A phenylalanine near the amino terminus of NsrR, an HTH-type transcriptional repressor from Escherichia coli, presented an aromatic side chain within a largely polar site made of helices and loops. A 67-residue helical minibinder was varied against this site.

Target sequence: MQLTSFTDYGLRALIYMASLPEGRMTSISEVTDVYGVSRNHMVKIINQLSRAGYVTAVRGKNGGIRLGKSASAIRIGDVVRELEPLSLVNCSSEFCHITPACRLKQALSKAVQSFLTELDNYTLADLVEENQPLYKLLLVE

Starting binder sequence: GSSMSLEEFAALVIRFLRRMAERNPEDRPFYEEYIESARRNPENAITYARHFGDDFAEFLREEADNQ

Modelled complex:
């Protein structure tokens, strides 16, 4: 199972912001330079994160982007719920004739909830706090 | 009718994502990923319509003008 590129780079953007010194603003260009991704695609990701309250974007000379709430208040499971399409099988009657009696969709939905519940045990702060190897990889580059 | 089936909505979102790929060739691999996601499971189209909400709204206005 693999997260979509939207979710993957959304999490990476948050990790980068959380790895910066307290109070430091960054930019979409800085994030895209770190990960080697398109600026225009990252703009869409940041807009969604901002609408969801994970990022604050400030226009103007002193502007930029930063976390919209404390890294310790950002649960990884909540970010994935916001960004990831979470339906694992197509159970439309047009695609699957056993849909009315199909227990598979319900079982997979429960598995997805267990996956998300496990991620709820981790905050963004947990991923970056005292993680010197990560700081070297993100900030040296 | 007054409402659109999930399959019809997914087809609409796929057309939108295809236009995004055309207008943003550098990002084509990302939009192709999202198109394939919505083709495999129409429920995923709801997520992409939300992710690209402003662009999707503009697409819908353009589609209405072309009728």
């Amino acid at each position: 199972m693999q997260l979509t590129s939207f979710t993957d780079y959304g999490l990476r953007a948050l990790i980068y912001m959380a790895s910066l010194p307290e109070g430091r603003m960054t930019s979409i260009s800085e994030v895209t330079d770190v990960y080697g991704v398109s600026r225009n695609h990252m703009v869409k990701i940041i807009n969604q994160l901002s609408r969801a309250g994970y990022v604050t974007a400030v226009r103007g000379k002193n502007g930029g982007i930063r976390l919209g709430k404390s890294a310790s208040a950002i649960r990884i499971g909540d970010v994935v719920r916001e960004l990831e399409p979470l339906s694992l099988v197509n159970c439309s009657s047009e695609f699957c004739h056993i849909t009315p009696a199909c227990r598979l969709k319900q079982a997979l939905s429960k598995a997805v909830q267990s996956f998300l519940t496990e991620l709820d045990n981790y905050t963004l702060a947990d991923l970056v706090e005292e993680n010197q190897p990560l700081y070297k990889l993100l900030l040296v580059e | 009718g007054s409402s659109m089936s999930l399959e019809e909505f997914a087809a609409l979102v796929i057309r939108f994502l295809r236009r995004m790929a055309e207008r943003n060739p550098e990002d084509r691999p990302f939009y192709e990923e999202y198109i394939e996601s919505a083709r495999r499971n129409p429920e995923n189209a709801i997520t992409y319509a939300r992710h690209f909400g402003d662009d999707f709204a503009e697409f819908l206005r353009e589609e209405a003008d072309n009728q």

All structures and binding outcomes were computed by a model, and none was measured experimentally. Each trial modified the parent sequence, meaning the best design up to that point.

The E33S, Y48M and H51D replacements of trial 1 seemed to hurt predicted binding severely. In the starting binder, Glu33 on helix 2 hydrogen-bonded to target Ser5, while Tyr48 made only glancing contact. His51 on helix 3 lay against target Phe6, Gln48 and Leu83. The variant could not be placed reliably, so a penalty for putting charge beside those partly nonpolar neighbours remained an inference.

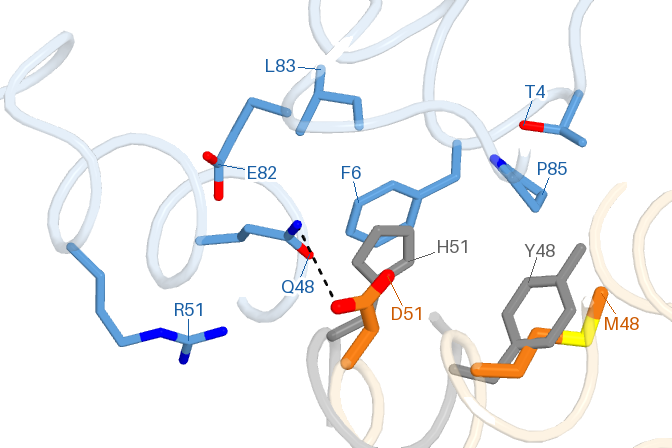
H51D and Y48M near target Thr4, Phe6, Leu83 and Pro85, with old side chains gray, new ones orange and target residues blue. The close-ups each come from a single predicted structure, whose polar contacts are dashed; only those that persist from model to model count as bonds in the text.

With D27N, R40N and H51F in trial 2, recognition of the target was predicted to deteriorate sharply. Binder Asp27 had hydrogen-bonded to target Ser38, the Arg40 backbone to target Asn90, and His51 to the backbone of target Leu83. A phenylalanine side chain cannot supply that last bond, which may have mattered, but no dependable complex emerged to confirm it.

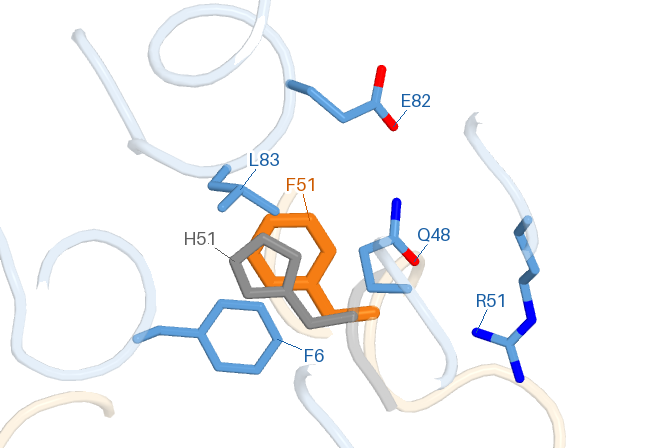
H51F near target Phe6, Gln48 and Leu83.

In trial 3, the modelled complex bearing N24L, R40L and R50Y was likely looser than that of the parent sequence. Binder Arg50 on helix 3 had bonded to the backbone of target Glu82, whereas tyrosine bonded to its side chain and rested on target Gln48. Both leucines made only marginal contact. Losing a positive charge beside the glutamate was a possible cost.

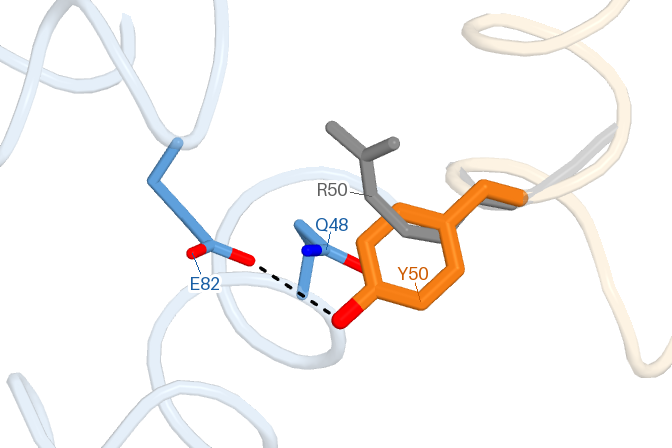
R50Y near target Gln48 and Glu82.

In trial 4, F9K, R23K, F30H and H51N appeared in the model to render the binder more potent. On helix 2, His30 kept the phenylalanine's packing against target Ser5 and His41 and added a hydrogen bond to Ser5. The smaller Asn51 gave up some contacts but still met target Phe6 and bonded to the Leu83 backbone. Binder Asp54 newly engaged target Asn47 and Arg51, while neither lysine made steady contact. Better polar pairing plausibly explained the gain, and this variant became the parent sequence.

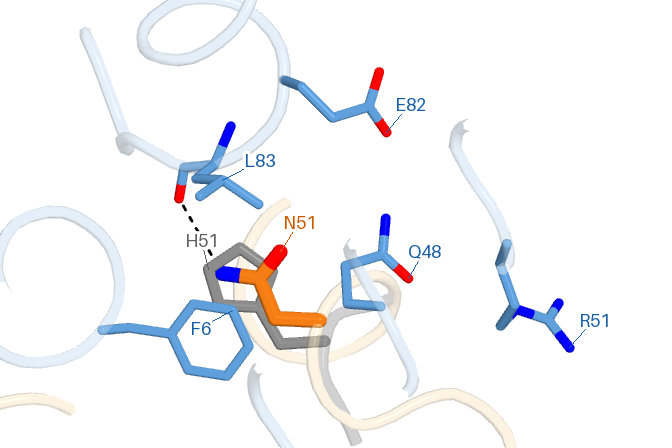
H51N near target Phe6, Arg51 and Leu83.

When N24E, E33Q, A38V and N41S were applied in trial 5, predicted binding stayed about flat. Gln33 added packing against target Thr4, and Ser41 retained hydrogen bonds to target Ser87 and Val89. Glu24 only grazed the target, and Val38 stayed clear of it. Binder Asp54 lost its bonds to target Asn47 and Arg51, perhaps offsetting the gains. The parent sequence was retained.

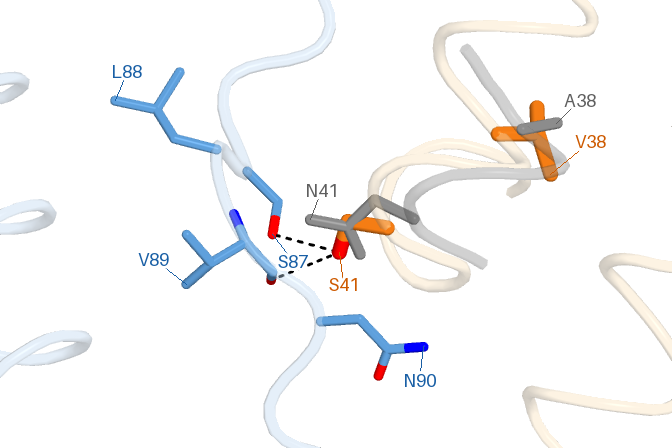
N41S and A38V with target Ser87, Val89 and Asn90.

According to the model, Y34N, E43S and T47M in trial 6 likely diminished binding greatly. Binder Tyr34 on helix 2 had lain against target Phe6 while bonding to its backbone and to target His41; the shorter asparagine held none of these contacts. Ser43 kept a bond to target Ser87 but lost the salt bridge to target Lys105. The wider contact of Met47, spanning target Glu82 to Pro85, apparently did not compensate.

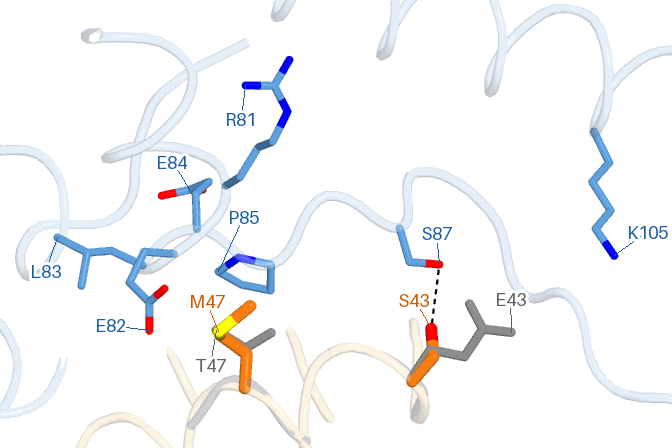
T47M and E43S near target Glu82, Pro85, Ser87 and Lys105.

The E33Q, Y48L and G53A replacements of trial 7 seemed to help predicted binding slightly. Gln33 preserved the glutamate's bonds to the side chain and backbone of target Ser5, suggesting that they needed no charge, and also leaned on target Thr4. Leu48 largely withdrew from target Pro85, and Ala53 brushed target Arg51. Their contributions could not be separated, and all three were carried forward.

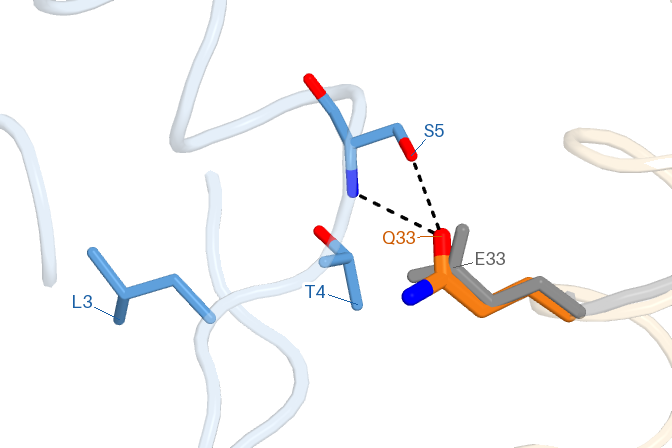
E33Q near target Leu3, Thr4 and Ser5.

With R40G, N41S and D55S in trial 8, recognition was expected to continue essentially unaltered. Gly40 formed a backbone-to-backbone hydrogen bond with target Asn90, and Ser41 exchanged the asparagine's broader loop contacts for a bond to target Ser87. On helix 4, Ser55 reduced a salt bridge with target Lys44 to a neutral hydrogen bond. Gains and losses may have cancelled, and the variant was not adopted.

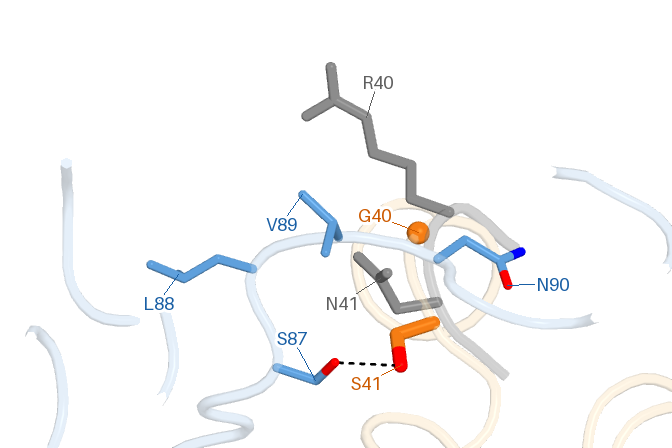
N41S and R40G near target Ser87 to Asn90.

In trial 9, the computed complex bearing Q33E, N41S and A53P was likely about as tight as that of the parent sequence, which was kept. Glu33 reproduced the glutamine's contacts with target Thr4 and Ser5. Ser41 again bonded only to target Ser87, and Pro53 sat more closely against target Arg51 than alanine had, without net benefit.

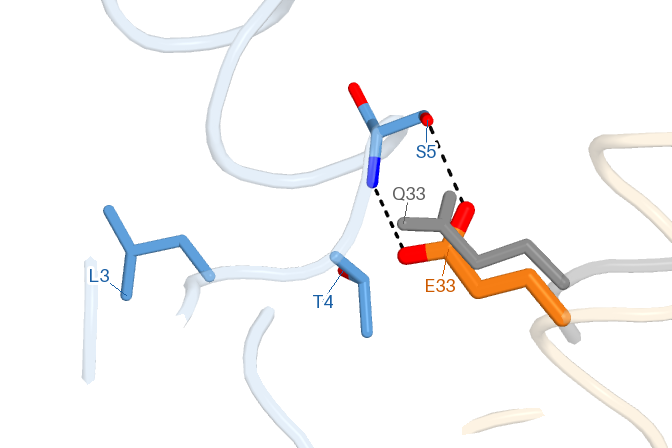
Q33E near target Leu3, Thr4 and Ser5.

In trial 10, H30F, Q33E, N41S and F52M were predicted to render the binder less potent. Phe30 preserved packing but could not hydrogen-bond to target Ser5. In the loop after helix 3, Met52 kept contact with target Lys44 but lost target Phe6. Because Q33E and N41S had been tolerated in trial 9, the replacements at positions 30 and 52 were the likelier causes.

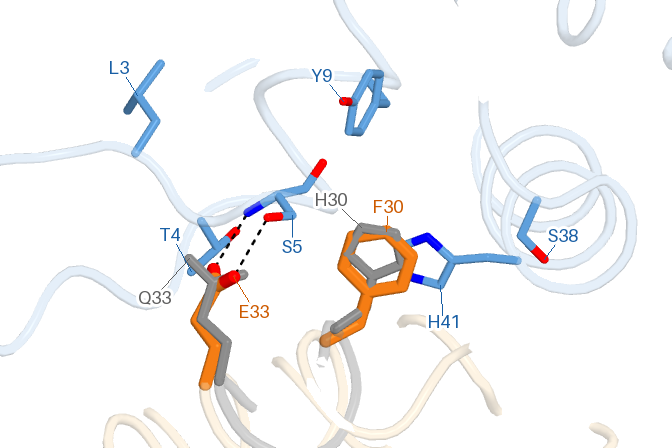
Q33E and H30F near target Thr4, Ser5, Tyr9 and His41.

When R40Q, E43Q and F52W were applied in trial 11, computed binding went down. Gln43 on helix 3 lost the hydrogen bond to target Ser87, although that bond had also vanished in the neutral trials 8 and 9. Trp52 met target Phe6 and Lys44 as phenylalanine had, and Gln40 remained peripheral. The contacts did not clearly explain the decline.

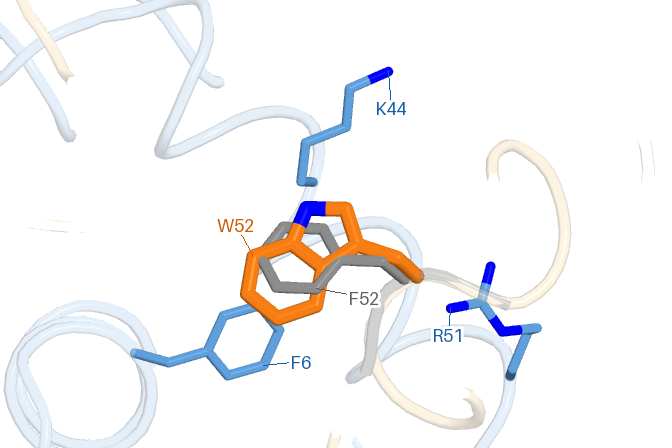
F52W near target Phe6, Lys44 and Arg51.

The model indicated that M20W, E43F and D54W in trial 12 likely diminished binding. Phe43 forfeited the hydrogen bond to target Ser87, and Trp54 the salt bridge to target Arg51. Trp20, like methionine, only skimmed target Lys44. The large rings thus seemed to cost polar interactions while supplying little packing in return.

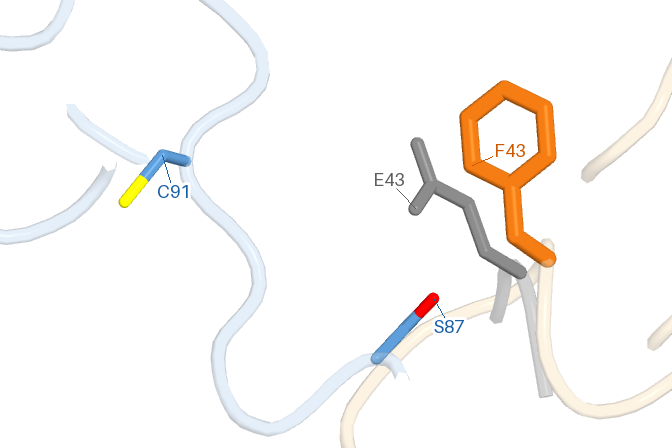
E43F near target Ser87 and Cys91.

The E7T, M20L, H30Y and N41H replacements of trial 13 seemed to hurt modelled binding. On helix 1, Thr7 replaced a like-charge approach to target Glu94 with a hydrogen bond, while Leu20 fell out of contact. Binder His41 lay along target Ser87 to Val89. Tyr30 reached target Tyr9 but lost the bond to target Ser5, echoing trial 10 and suggesting that this bond mattered more than added aromatic surface.

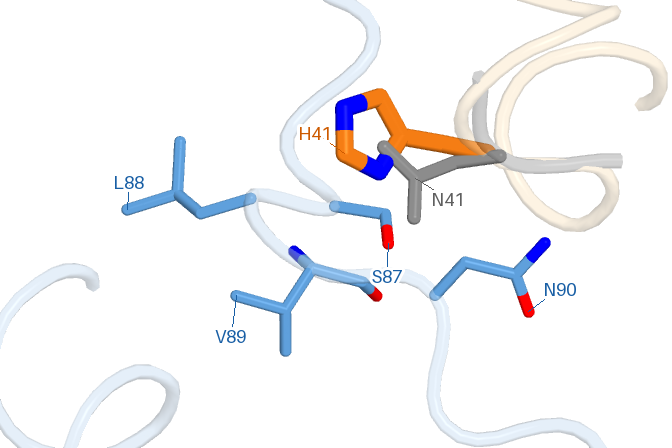
N41H near target Ser87, Leu88 and Val89.

With Q33E, N41S and E62D in trial 14, recognition was predicted to remain about the same, and the parent sequence stood. Glu33 held target Thr4 and Ser5, and Ser41 narrowed its contacts to target Ser87, as in trial 9. Binder position 62 on helix 4 made no steady contact with either side chain.

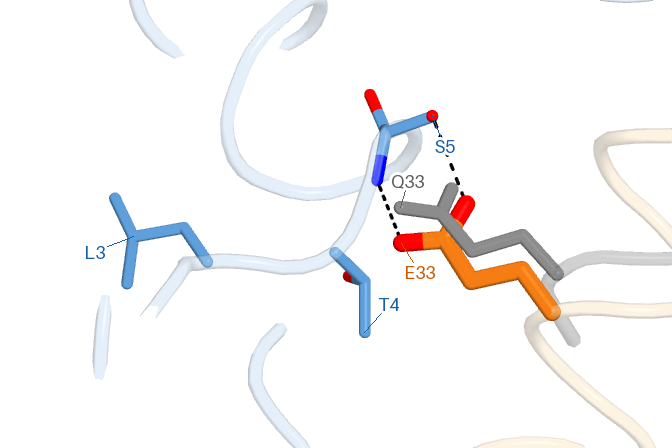
Q33E beside target Leu3, Thr4 and Ser5.

In trial 15, the modelled complex bearing H30A, N41M, N44S and A53D was likely looser than that of the parent sequence. Ala30 scarcely reached target Ser5 and His41. Met41 packed along the target loop without hydrogen bonds, and Ser44 bonded to the backbone of target Pro85 instead of Ser87. Asp53 remained marginal, while neighbouring Asp54 lost its salt bridge to target Arg51. Any of these changes could have contributed.

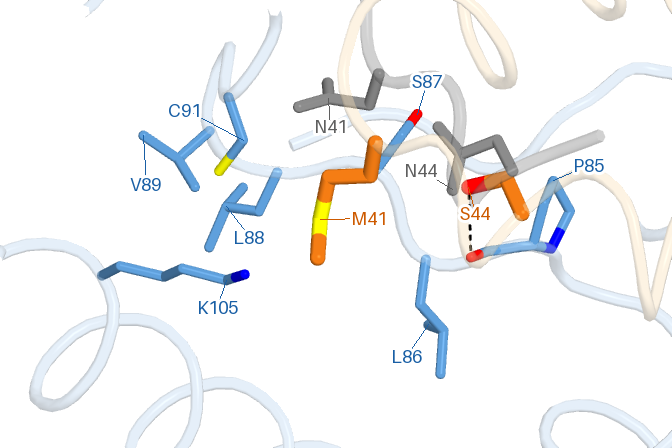
N41M and N44S near target Pro85, Ser87, Val89 and Cys91.

In trial 16, E26Y, Q33Y and N44V were predicted to render the binder far less potent. Tyr26 lost the hydrogen bond to target Ser38, Tyr33 those to target Ser5, and Val44 that to the backbone of target Ser87. Each new side chain still lay against the target, suggesting that packing alone was a poor substitute for bonding to these serines.

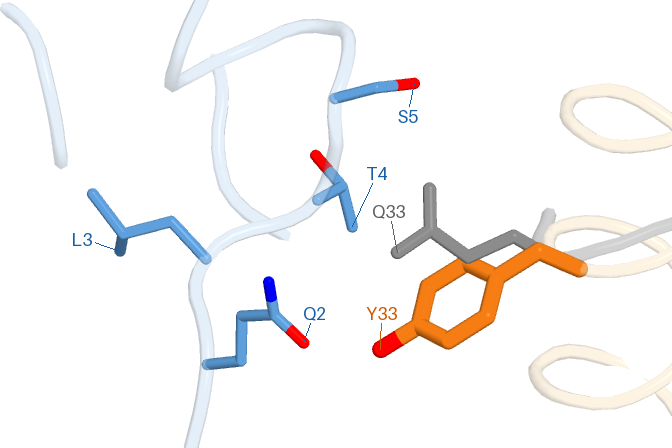
Q33Y near target Gln2, Thr4 and Ser5.

When N24E, R40G and N41S were applied in trial 17, predicted binding went up slightly. In the loop after helix 1, Glu24 formed a salt bridge with target Lys44, where asparagine had only grazed target Asn40. Gly40 paired backbones with target Asn90, and Ser41 bonded to target Ser87 and the Val89 backbone. Trial 8 had shared the latter two replacements, so the advantage plausibly came from adding Glu24 while keeping Asp55 beside the same lysine. All three were adopted.

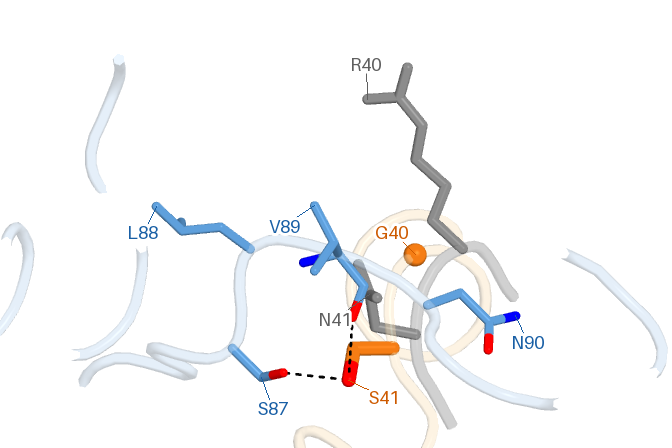
N41S and R40G beside target Ser87, Val89 and Asn90.

According to the model, E7D, P42A and I46Y in trial 18 likely diminished binding slightly. Asp7 placed negative charge near target Glu94, Ala42 lost the proline's contact with target Asn90, and Tyr46 stayed outside the interface. Binder Gly40 and Ser41 also lost bonds to target Asn90 and Ser87, so proline may have helped to shape the turn into helix 3.

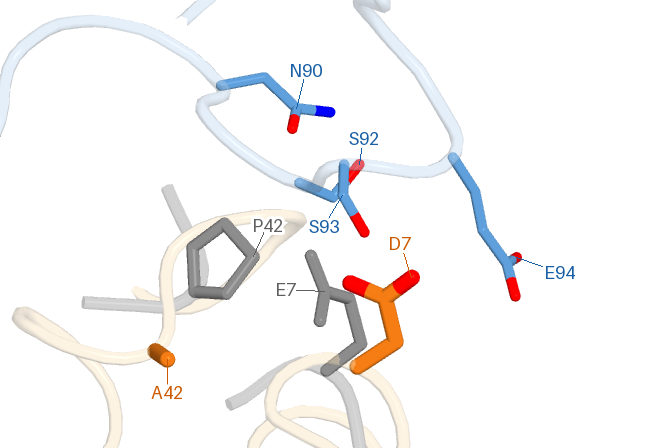
E7D and P42A near target Asn90, Ser92 and Glu94.

The best design was that of trial 17, which was predicted to bind far better than the start. It carried F9K, R23K, N24E, F30H, E33Q, R40G, N41S, Y48L, H51N and G53A.

Final binder sequence: GSSMSLEEKAALVIRFLRRMAEKEPEDRPHYEQYIESARGSPENAITLARNFADDFAEFLREEADNQ

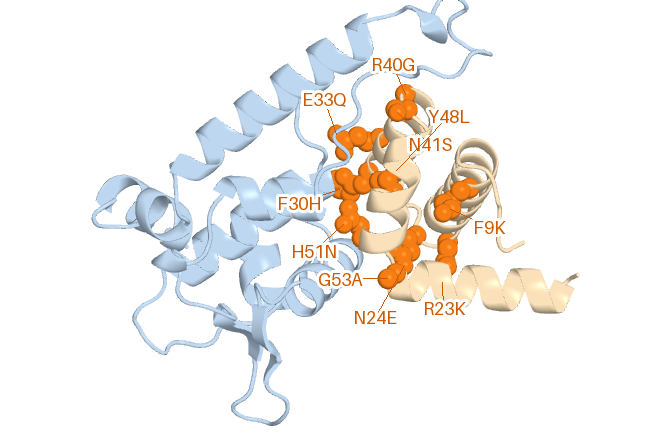
The whole final complex, with the target pale blue, the binder pale orange and side chains that differ from the start as orange spheres.

Although replacements were always tested in groups, the predictions favored aromatic contact with target Phe6 surrounded by well-matched polar groups. Binder Tyr34 and Phe52 supplied the rings, and the neutral Asn51 bonded to the backbone of target Leu83. Target Ser5 was best served by histidine at binder position 30 and glutamine or glutamate at 33. The target loop from Pro85 to Asn90 suited binder Gly40, serine or asparagine at 41, Pro42, Glu43 and Asn44. Acidic side chains at binder positions 24, 54 and 55 complemented target Lys44 and Arg51, as binder Arg50 did target Glu82.

The predictions disfavored designs with aspartate or phenylalanine at binder position 51, a short side chain at 34, or methionine or tryptophan at 52. Most consistently, they disfavored trading the hydrogen bonds and salt bridges of this interface for nonpolar bulk.